Side-chain swaps in an antibody Fv designed against a DUF3467 domain-containing protein

The target is a DUF3467 domain-containing protein: MEKKLNVKLDEKVAEGVYSNLFMIASSPSEFVLDFGRVTPGVPNAKIYSRVLMTPQSAKQLLQMLQTNIDNHEKQHGEIKIPNKTDDKKIGFQSDGQIS

The starting Fv, numbered sequentially along each chain, is: VH: EVKLEESGGGLVQPGGSMKLSCVASGFNFNYFWMNWVRQSPEKGLEWVAEIVNIGFNYVTYYAESVKGRFTISSDKSKRSVYLQMNNLRAEDTGIYFCSLWAEDGRYWGQGTLVTVSS VL: QAVVTQESALTTSPGETVTLTCRSSTGAVTESKYVNWVQEKPDHLFTGLIGGTTDRYPGVPARFSGSLIGDKAALTITGAQTDDEAIYFCALPYGDYLVFGGGTKLTVL

This is the structural model for those sequences.
């Protein structure tokens, strides 16, 4: 029997946070992932969770997420995004900066 | 200055389809809360749909009366927001406005008339 | 779906103070509600007045103010002017949808 990782999940964390919005900022030493939500009729977004991680961890997360999206699409079909022209040509964003 | 111009309205039979367009300028098209709102004498103002673009995030919402029949979308290269309307009903008749909802105000286009009648 | 209720019509005179109200069918309108007030003048000319319950948009005259009164949102015009004659709508968000009130026709005579 292979050794199983023991994981503890506190009740308040287990409640989870619904997010339909994310923003990512990075520096040489860390990635900051902000997760939030928009609602109709409210011209702002609220951030409910901030996760900080090393650049190595962020890269590992990207690989895991891509694998899981690929598997999801194989089983359930293409995930549709409601924008005909995406940002393939131009990079990013100015960011989640306030002001 | 923010400018919004709707187009694509007209007469359509019940069960038909129509696509509305809203061409937008004067604001950052990577950051917007855009809405379709319709007005009729019987119901006054009625919110129809919203599309939010914040960087790479695209979030859409629909009024219950139009879910499954209408689709809101955007095209950055044309600075446009669209409303694809399918399976139209007489109750969808009205003047359709696109509206930008920002911290500094609510901006409205001039409207485009949609009439659903045989 | 929630219903948002406004007075259908109100009449005032120049210089008077008038208050328009906005009621939610789901309960009291609280500070956490992002309440919007919009003015419509003839030929579908819409002007946003108030966002976030109390925040006047730039360029909106100081005589317009937003508040909560009891369990309702309110728009108060202090010292009404003849060009304030218009239809006033409130809009309330409900998580995944937005509802406009029926509008209040304000007459200034």
């Amino acid at each position: 029997m292979e050794k199983k990782l023991n994981v503890k999940l506190d009740e308040k964390v287990a409640e989870g946070v619904y997010s339909n919005l994310f923003m990512i900022a990075s520096s040489p030493s860390e990635f900051v992932l902000d997760f939030g939500r928009v609602t109709p009729g409210v011209p702002n977004a609220k951030i409910y969770s901030r996760v900080l991680m090393t650049p190595q961890s962020a890269k590992q997360l990207l690989q895991m997420l891509q694998t899981n999206i690929d598997n999801h699409e194989k089983q359930h079909g293409e995930i549709k995004i409601p924008n005909k022209t995406d940002d393939k040509k131009i990079g990013f964003q100015s960011d989640g900066q306030i002001s | 200055e923010v400018k919004l111009e709707e187009s694509g309205g007209g007469l359509v039979q019940p069960g038909g389809s129509m696509k509305l367009s809203c061409v937008a300028s004067g604001f950052n098209f990577n950051y917007f809360w855009m809405n379709w709102v319709r007005q009729s004498p019987e119901k006054g103002l009625e919110w129809v749909a919203e599309i939010v673009n914040i960087g790479f995030n695209y979030v859409t919402y629909y009024a219950e009366s139009v879910k499954g029949r209408f689709t809101i979308s955007s095209d950055k290269s044309k600075r446009s927001v669209y409303l694809q309307m399918n399976n139209l009903r007489a109750e969808d008749t009205g003047i359709y406005f696109c509206s930008l909802w920002a911290e500094d105000g609510r901006y409205w286009g001039q409207g485009t008339l949609v009439t659903v009648s045989s | 779906q929630a219903v948002v209720t406004q007075e259908s019509a109100l009449t005032t005179s120049p210089g008077e103070t008038v208050t328009l109200t906005c009621r939610s069918s789901t309960g009291a309108v609280t500070e956490s509600k992002y309440v919007n007030w919009v003015q419509e003048k003839p030929d579908h000319l819409f002007t946003g007045l108030i966002g976030g319950t109390t925040d006047r948009y730039p360029g909106v005259p100081a005589r317009f103010s937003g508040s909560l009164i009891g369990d309702k949102a309110a728009l108060t015009i202090t010292g009404a002017q003849t060009d304030d004659e218009a239809i006033y709508f409130c809009a309330l968000p409900y998580g995944d949808y937005l509802v406009f009130g029926g509008g209040t026709k304000l007459t200034v005579l």

All structures and binding outcomes here are computed predictions, and none is an experimental measurement.

Variant 1 swaps E to R at heavy position 50 and R to Q at heavy position 106. Heavy E50 touches target P40 and hydrogen-bonds to the target G41 backbone; heavy R106 has no stable contact. The prediction is a regression from the starting design, which remains the running best. The variant cannot be placed reliably, perhaps because the longer, positive arginine cannot reproduce glutamate's hydrogen bond.

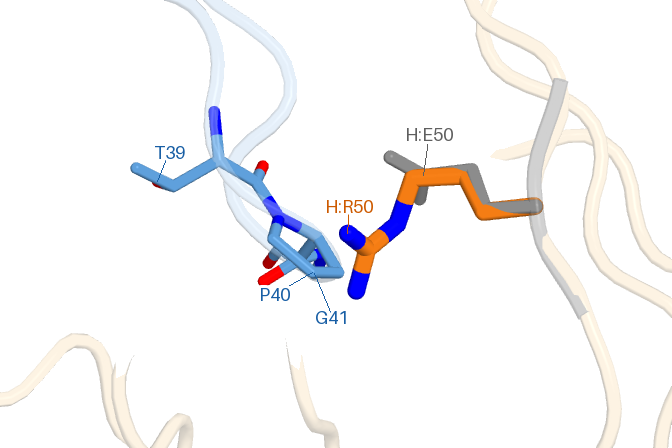
Heavy E to R at position 50, overlaid on the earlier pose, with the old side chain gray, the new orange, and target T39, P40 and G41 blue. These views use one predicted model apiece and draw its polar contacts as dashes; the description keeps to bonds found in a majority of the models.

Variant 2 swaps W to L at heavy position 101 and G to K at light position 95. The tryptophan rests on target G41 and P43; the glycine grazes target T39 and P40. Predicted engagement intensifies, and this becomes the running best. Heavy L101 keeps both contacts and adds target V42, while light K95 remains peripheral. Leucine may fit this loop more easily, though neither swap is tested alone.

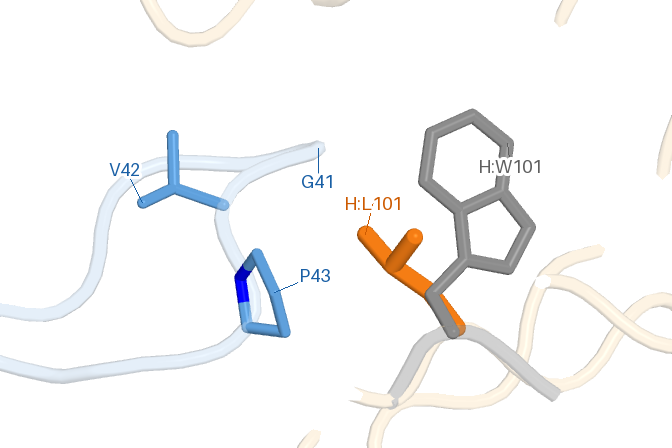
Heavy W to L at position 101, with target G41, V42 and P43.

Variant 3 swaps N to Q at heavy position 57 and L to G at heavy position 101. The asparagine touches target L21 and F22, hydrogen-bonding to the latter's backbone; the leucine covers target G41 through P43. The pair is expected to weaken binding. Glutamine preserves the strand contacts, but glycine holds nothing, so losing the nonpolar side chain is the likelier cause.

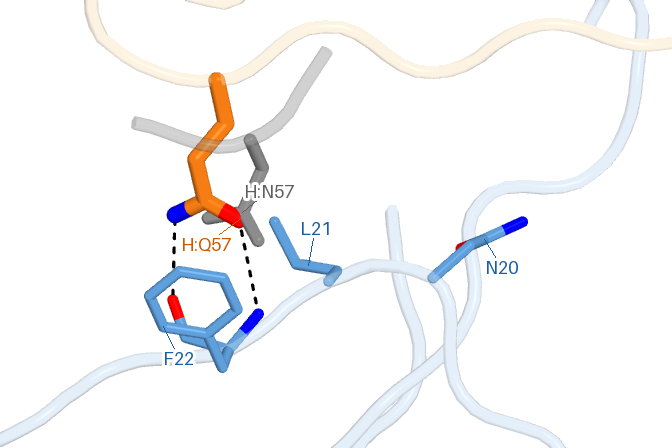
Heavy N to Q at position 57, with target N20, L21 and F22.

Variant 4 makes three heavy swaps: W to V at position 33, I to L at 54 and V to Q at 59. The tryptophan hydrogen-bonds to the target V42 backbone and touches target P43 and N44; the others meet target L21 and N20, respectively. Relative to the running best, this is predicted to be a far poorer binder. No dependable pose emerges. Valine lacks tryptophan's broad ring and hydrogen-bond donor, a plausible but unisolated cause.

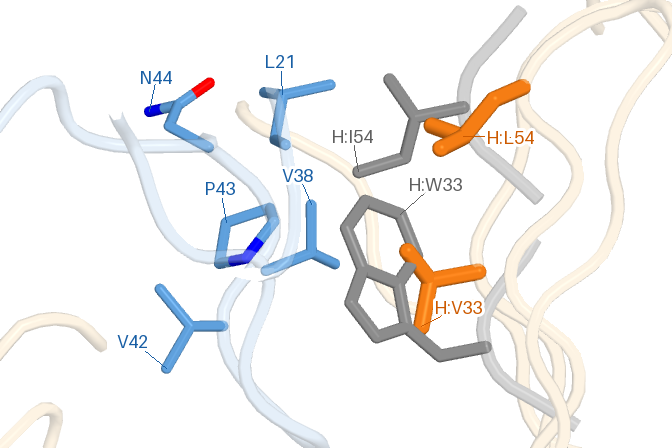
Heavy W to V at position 33 and I to L at 54, with target L21, V42, P43 and N44.

Variant 5 swaps I to T at heavy position 54 and L to K at light position 98, replacing residues that touch target L21 and G41, respectively. Modeling suggests a large loss of affinity. The binder's placement becomes uncertain, possibly because both swaps put polar groups where nonpolar ones were packed.

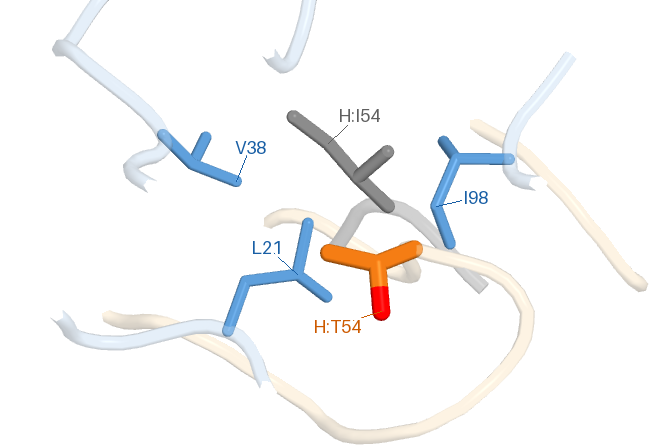
Heavy I to T at position 54, with target L21, V38 and I98.

Variant 6 swaps A to E at heavy position 102 and R to N at heavy position 106, where neither original holds the target steadily. According to the model, binding increases, and both swaps carry forward. Heavy E102 only brushes target P43, heavy N106 stays unengaged, and heavy Y31 gains contact with target I98. These contacts explain little, though a more negative binder may suit the target's lysine-rich stretches.

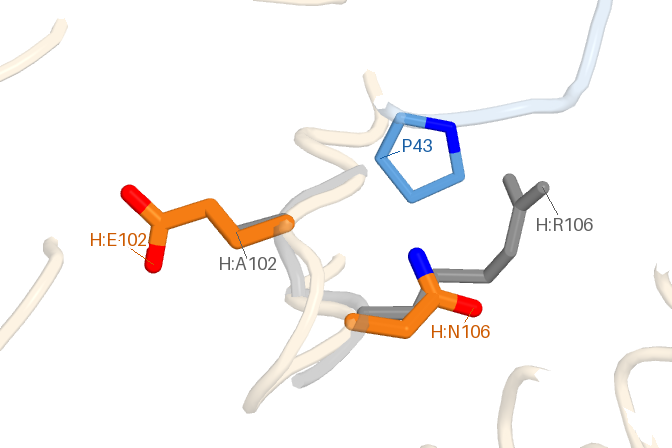
Heavy A to E at position 102 and R to N at 106, with target P43 and the old binder overlaid on the new pose.

Variant 7 swaps V to T at heavy position 52 and Y to I at heavy position 58. The valine touches target V38; the tyrosine lies along target I81 through N83, hydrogen-bonding to the last. The prediction is essentially no change from the running best, which is kept. Threonine, similar to valine in shape, still meets target V38. Isoleucine loses the tyrosine's contacts, suggesting that they are dispensable.

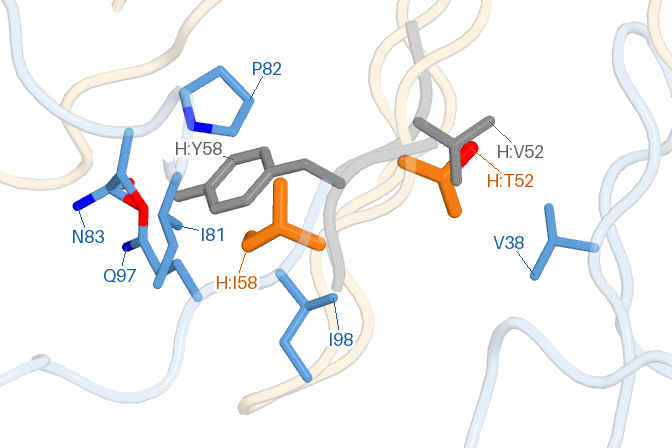
Heavy Y to I at position 58 and V to T at 52, with target V38, I81, P82 and N83.

Variant 8 swaps M to I at heavy position 34, V to T at heavy position 52 and D to N at light position 55. Only the valine has a steady partner, target V38. Predicted engagement fades sharply, and no trustworthy pose remains. Since variant 7 tolerates the threonine, the other swaps are suspects, perhaps acting indirectly on loop shape.

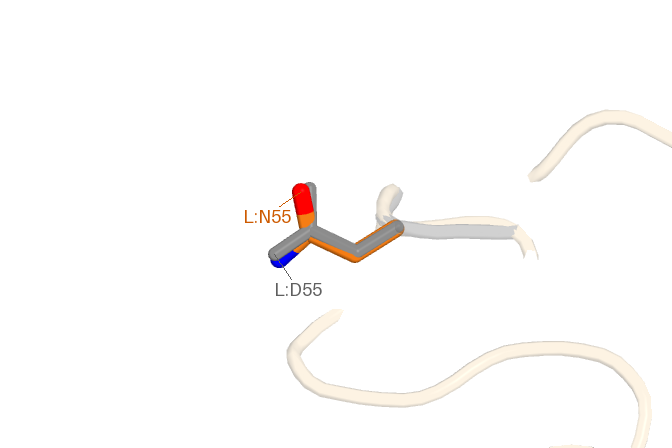
Light D to N at position 55, overlaid on the earlier pose, with no target residue near enough to draw.

Variant 9 makes three heavy swaps: Y to E at position 31, V to T at 52 and Y to I at 58. The originals touch target I98, V38 and I81 through N83, respectively. The combination is expected to strengthen binding and becomes the running best. Heavy E31 has no stable partner, heavy T52 keeps target V38, and heavy I58 grazes target P82 and N83. Only the glutamate distinguishes this from variant 7, so it earns the credit in this background, possibly through long-range charge effects.

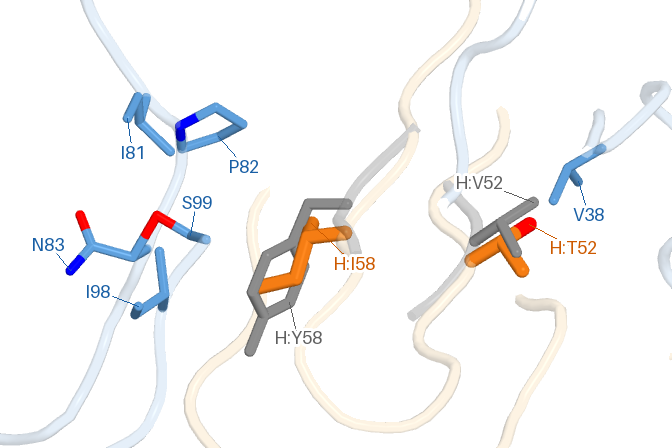
Heavy Y to I at position 58 and V to T at 52, with target V38, P82, N83 and I98.

Variant 10 swaps T to I at heavy position 52 and Y to M at light position 34. The threonine meets target V38; the tyrosine covers target V42 and P43. The modeled result is a poorer binder than the running best. The pose shifts, with isoleucine keeping target V38, heavy Y61 no longer packing against it, and methionine losing target P43. Aromatic rings stack well on proline, so the missing ring may matter, as may isoleucine's extra bulk.

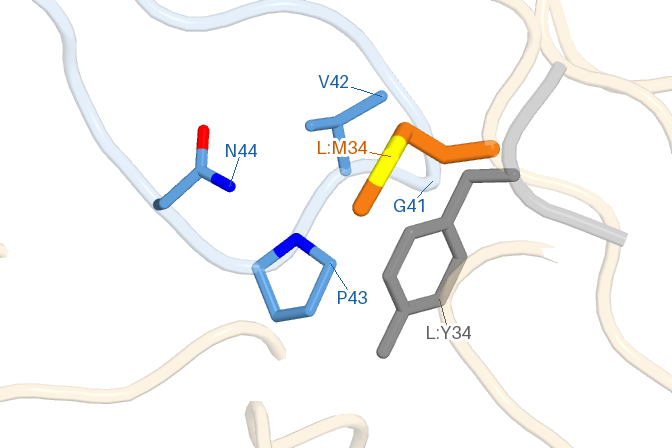
Light Y to M at position 34, with target G41 through N44.

Variant 11 swaps L to A at heavy position 101 and Y to V at light position 34. The leucine touches target G41 and P43, and the tyrosine target V42 and P43. Modeling suggests that much affinity is lost. Alanine scarcely reaches target P43 and valine retains only target V42. Shrinking both probably uncovers the proline, and new light-chain hydrogen bonds to target G41 and R37 do not compensate.

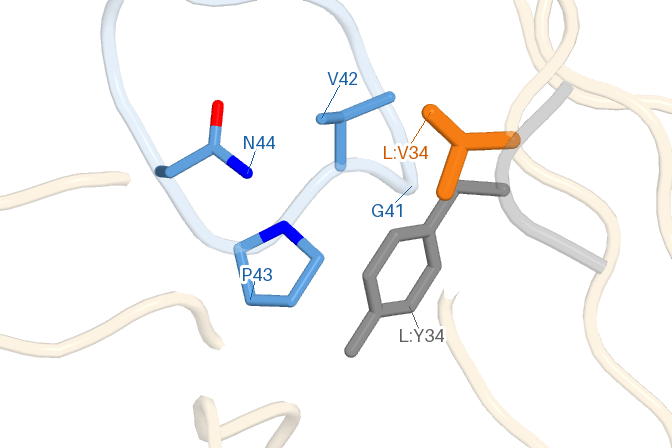
Light Y to V at position 34, with target G41 through N44.

Variant 12 swaps N to H at heavy position 57 and K to R at light position 95. The asparagine engages target L21 and F22; the lysine skims target T39 and P40. According to the model, binding decreases. Histidine keeps the packing and hydrogen bond, and light R95 gains a backbone hydrogen bond with target R37, but heavy I54 loses target L21. The ring may disturb neighboring packing, though the cause is unresolved.

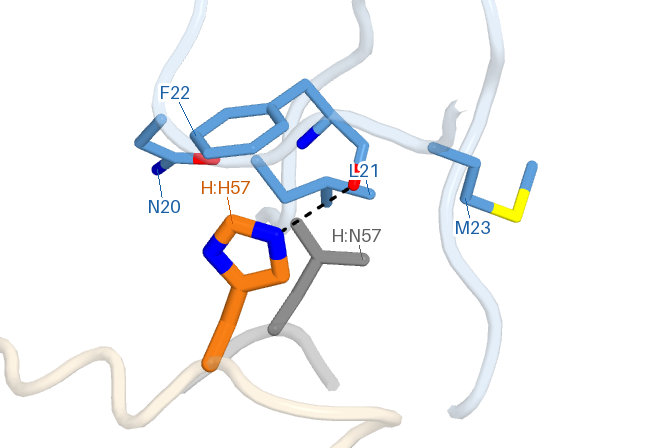
Heavy N to H at position 57, with target N20 through M23.

Variant 13 swaps I to M at heavy position 58 and Y to W at light position 94. The isoleucine lightly touches target P82 and N83, and the tyrosine target T39 and P40. The prediction is a regression from the running best. Methionine settles against target N83, tryptophan has no lasting contact, and light D96 gains a salt bridge with target R37. These changes do not explain the loss.

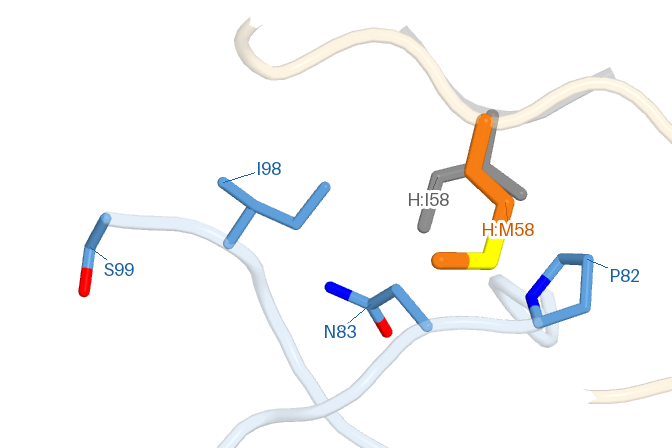
Heavy I to M at position 58, with target P82, N83, I98 and S99.

Variant 14 swaps F to Q at heavy position 56 and K to D at light position 33. The phenylalanine brushes target Q97 and S99; the lysine has no steady partner. Predicted engagement intensifies, and both swaps carry forward. Neither new residue holds the target, so contacts give no explanation, but charge again moves in the negative direction, as in variants 6 and 9.

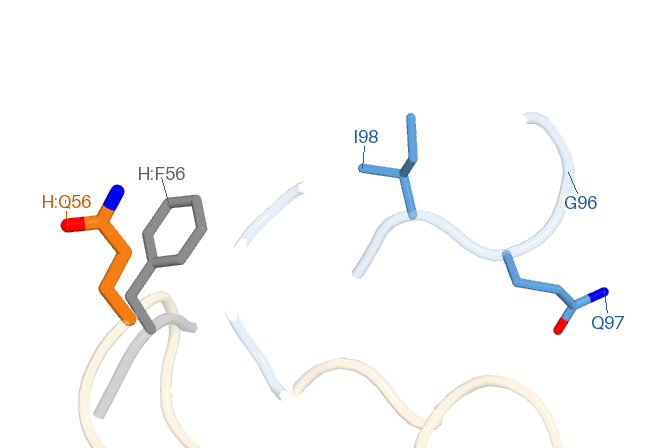
Heavy F to Q at position 56, with target G96, Q97 and I98.

Variant 15 swaps N to M at heavy position 57 and I to N at heavy position 58. The original asparagine engages target L21 and F22, and the isoleucine now rests on target P82 and N83. Binding is expected to weaken greatly. Methionine keeps the packing but loses the hydrogen bond to the target F22 backbone, and heavy N58 only grazes target N83. An unsatisfied strand backbone and reduced packing may both contribute.

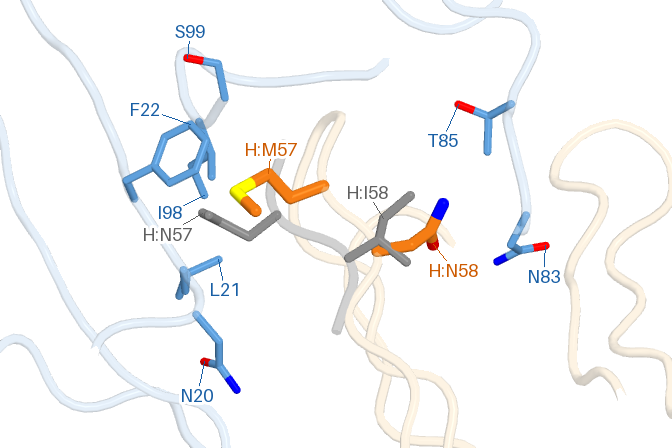
Heavy N to M at position 57 and I to N at 58, with target L21, F22 and N83.

Variant 16 swaps I to R at heavy position 54 and L to E at light position 98, replacing partners of target L21 and G41, respectively. The predicted result is a much poorer binder than the running best, with no reliable pose. As in variant 5, burying polar groups at nonpolar contacts is probably costly, but the two positions' contributions cannot be separated.

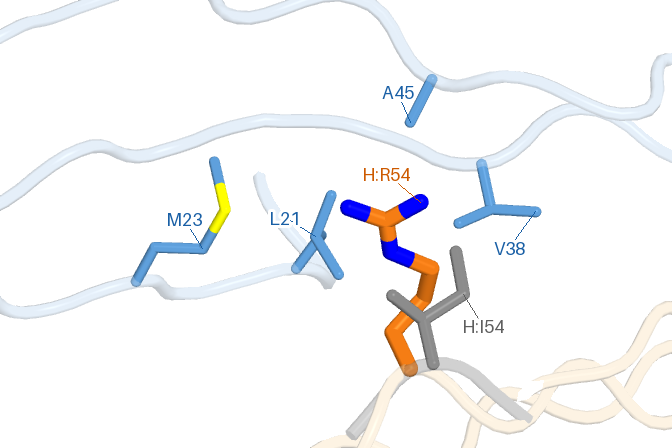
Heavy I to R at position 54, with target L21, M23, V38 and A45.

Variant 17 swaps E to D at heavy position 50 and T to D at heavy position 52. The glutamate touches target P40 and hydrogen-bonds to the target G41 backbone; the threonine meets target V38. Modeling suggests a steep loss of affinity. Both aspartates keep the packing, but the hydrogen bond disappears. Heavy D50 is probably too short, and heavy D52 puts charge against a nonpolar side chain.

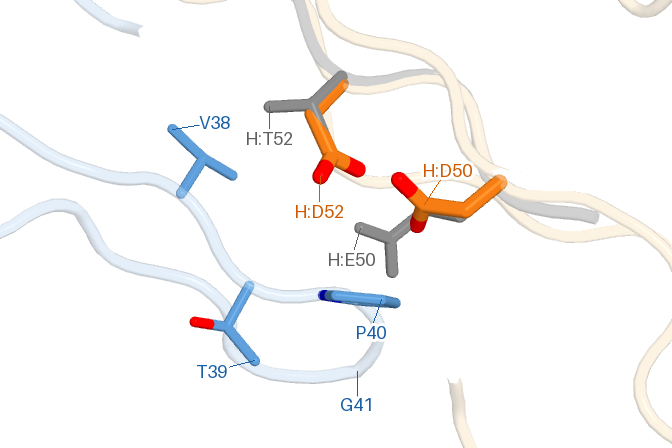
Heavy E to D at position 50 and T to D at 52, with target V38 through G41.

The overall best is variant 14, which accumulates the swaps of variants 2, 6, 9 and 14. It is predicted to bind far better than the start, with moderate confidence in its interface: VH: EVKLEESGGGLVQPGGSMKLSCVASGFNFNEFWMNWVRQSPEKGLEWVAEITNIGQNIVTYYAESVKGRFTISSDKSKRSVYLQMNNLRAEDTGIYFCSLLEEDGNYWGQGTLVTVSS VL: QAVVTQESALTTSPGETVTLTCRSSTGAVTESDYVNWVQEKPDHLFTGLIGGTTDRYPGVPARFSGSLIGDKAALTITGAQTDDEAIYFCALPYKDYLVFGGGTKLTVL

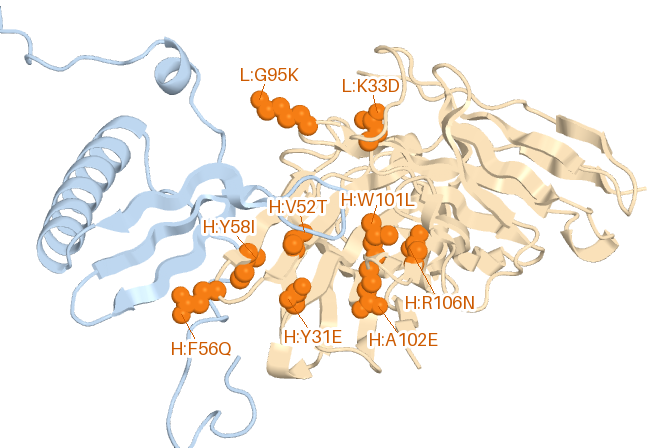
The final complex, with the target pale blue, the binder pale orange and side chains that differ from the start as orange spheres.

The predictions favor a binder that surrounds the target's V38 to N44 loop and satisfies its backbone, using hydrogen bonds from heavy W33, E50 and Y61. They favor leucine at heavy 101 and an aromatic ring at light 34 against target P43, leucine at light 98 against target G41, and a small uncharged residue at heavy 52. On the target's L21 and F22 strand, they favor nonpolar heavy I54 and compact, hydrogen-bonding heavy N57, whereas heavy 58 can do without tyrosine.

Negative charge appears helpful at the periphery. The changes to avoid are charging the nonpolar contacts, shrinking the side chains around target P43 and breaking hydrogen bonds to the target backbone. Because every variant combines swaps, these preferences remain inferences.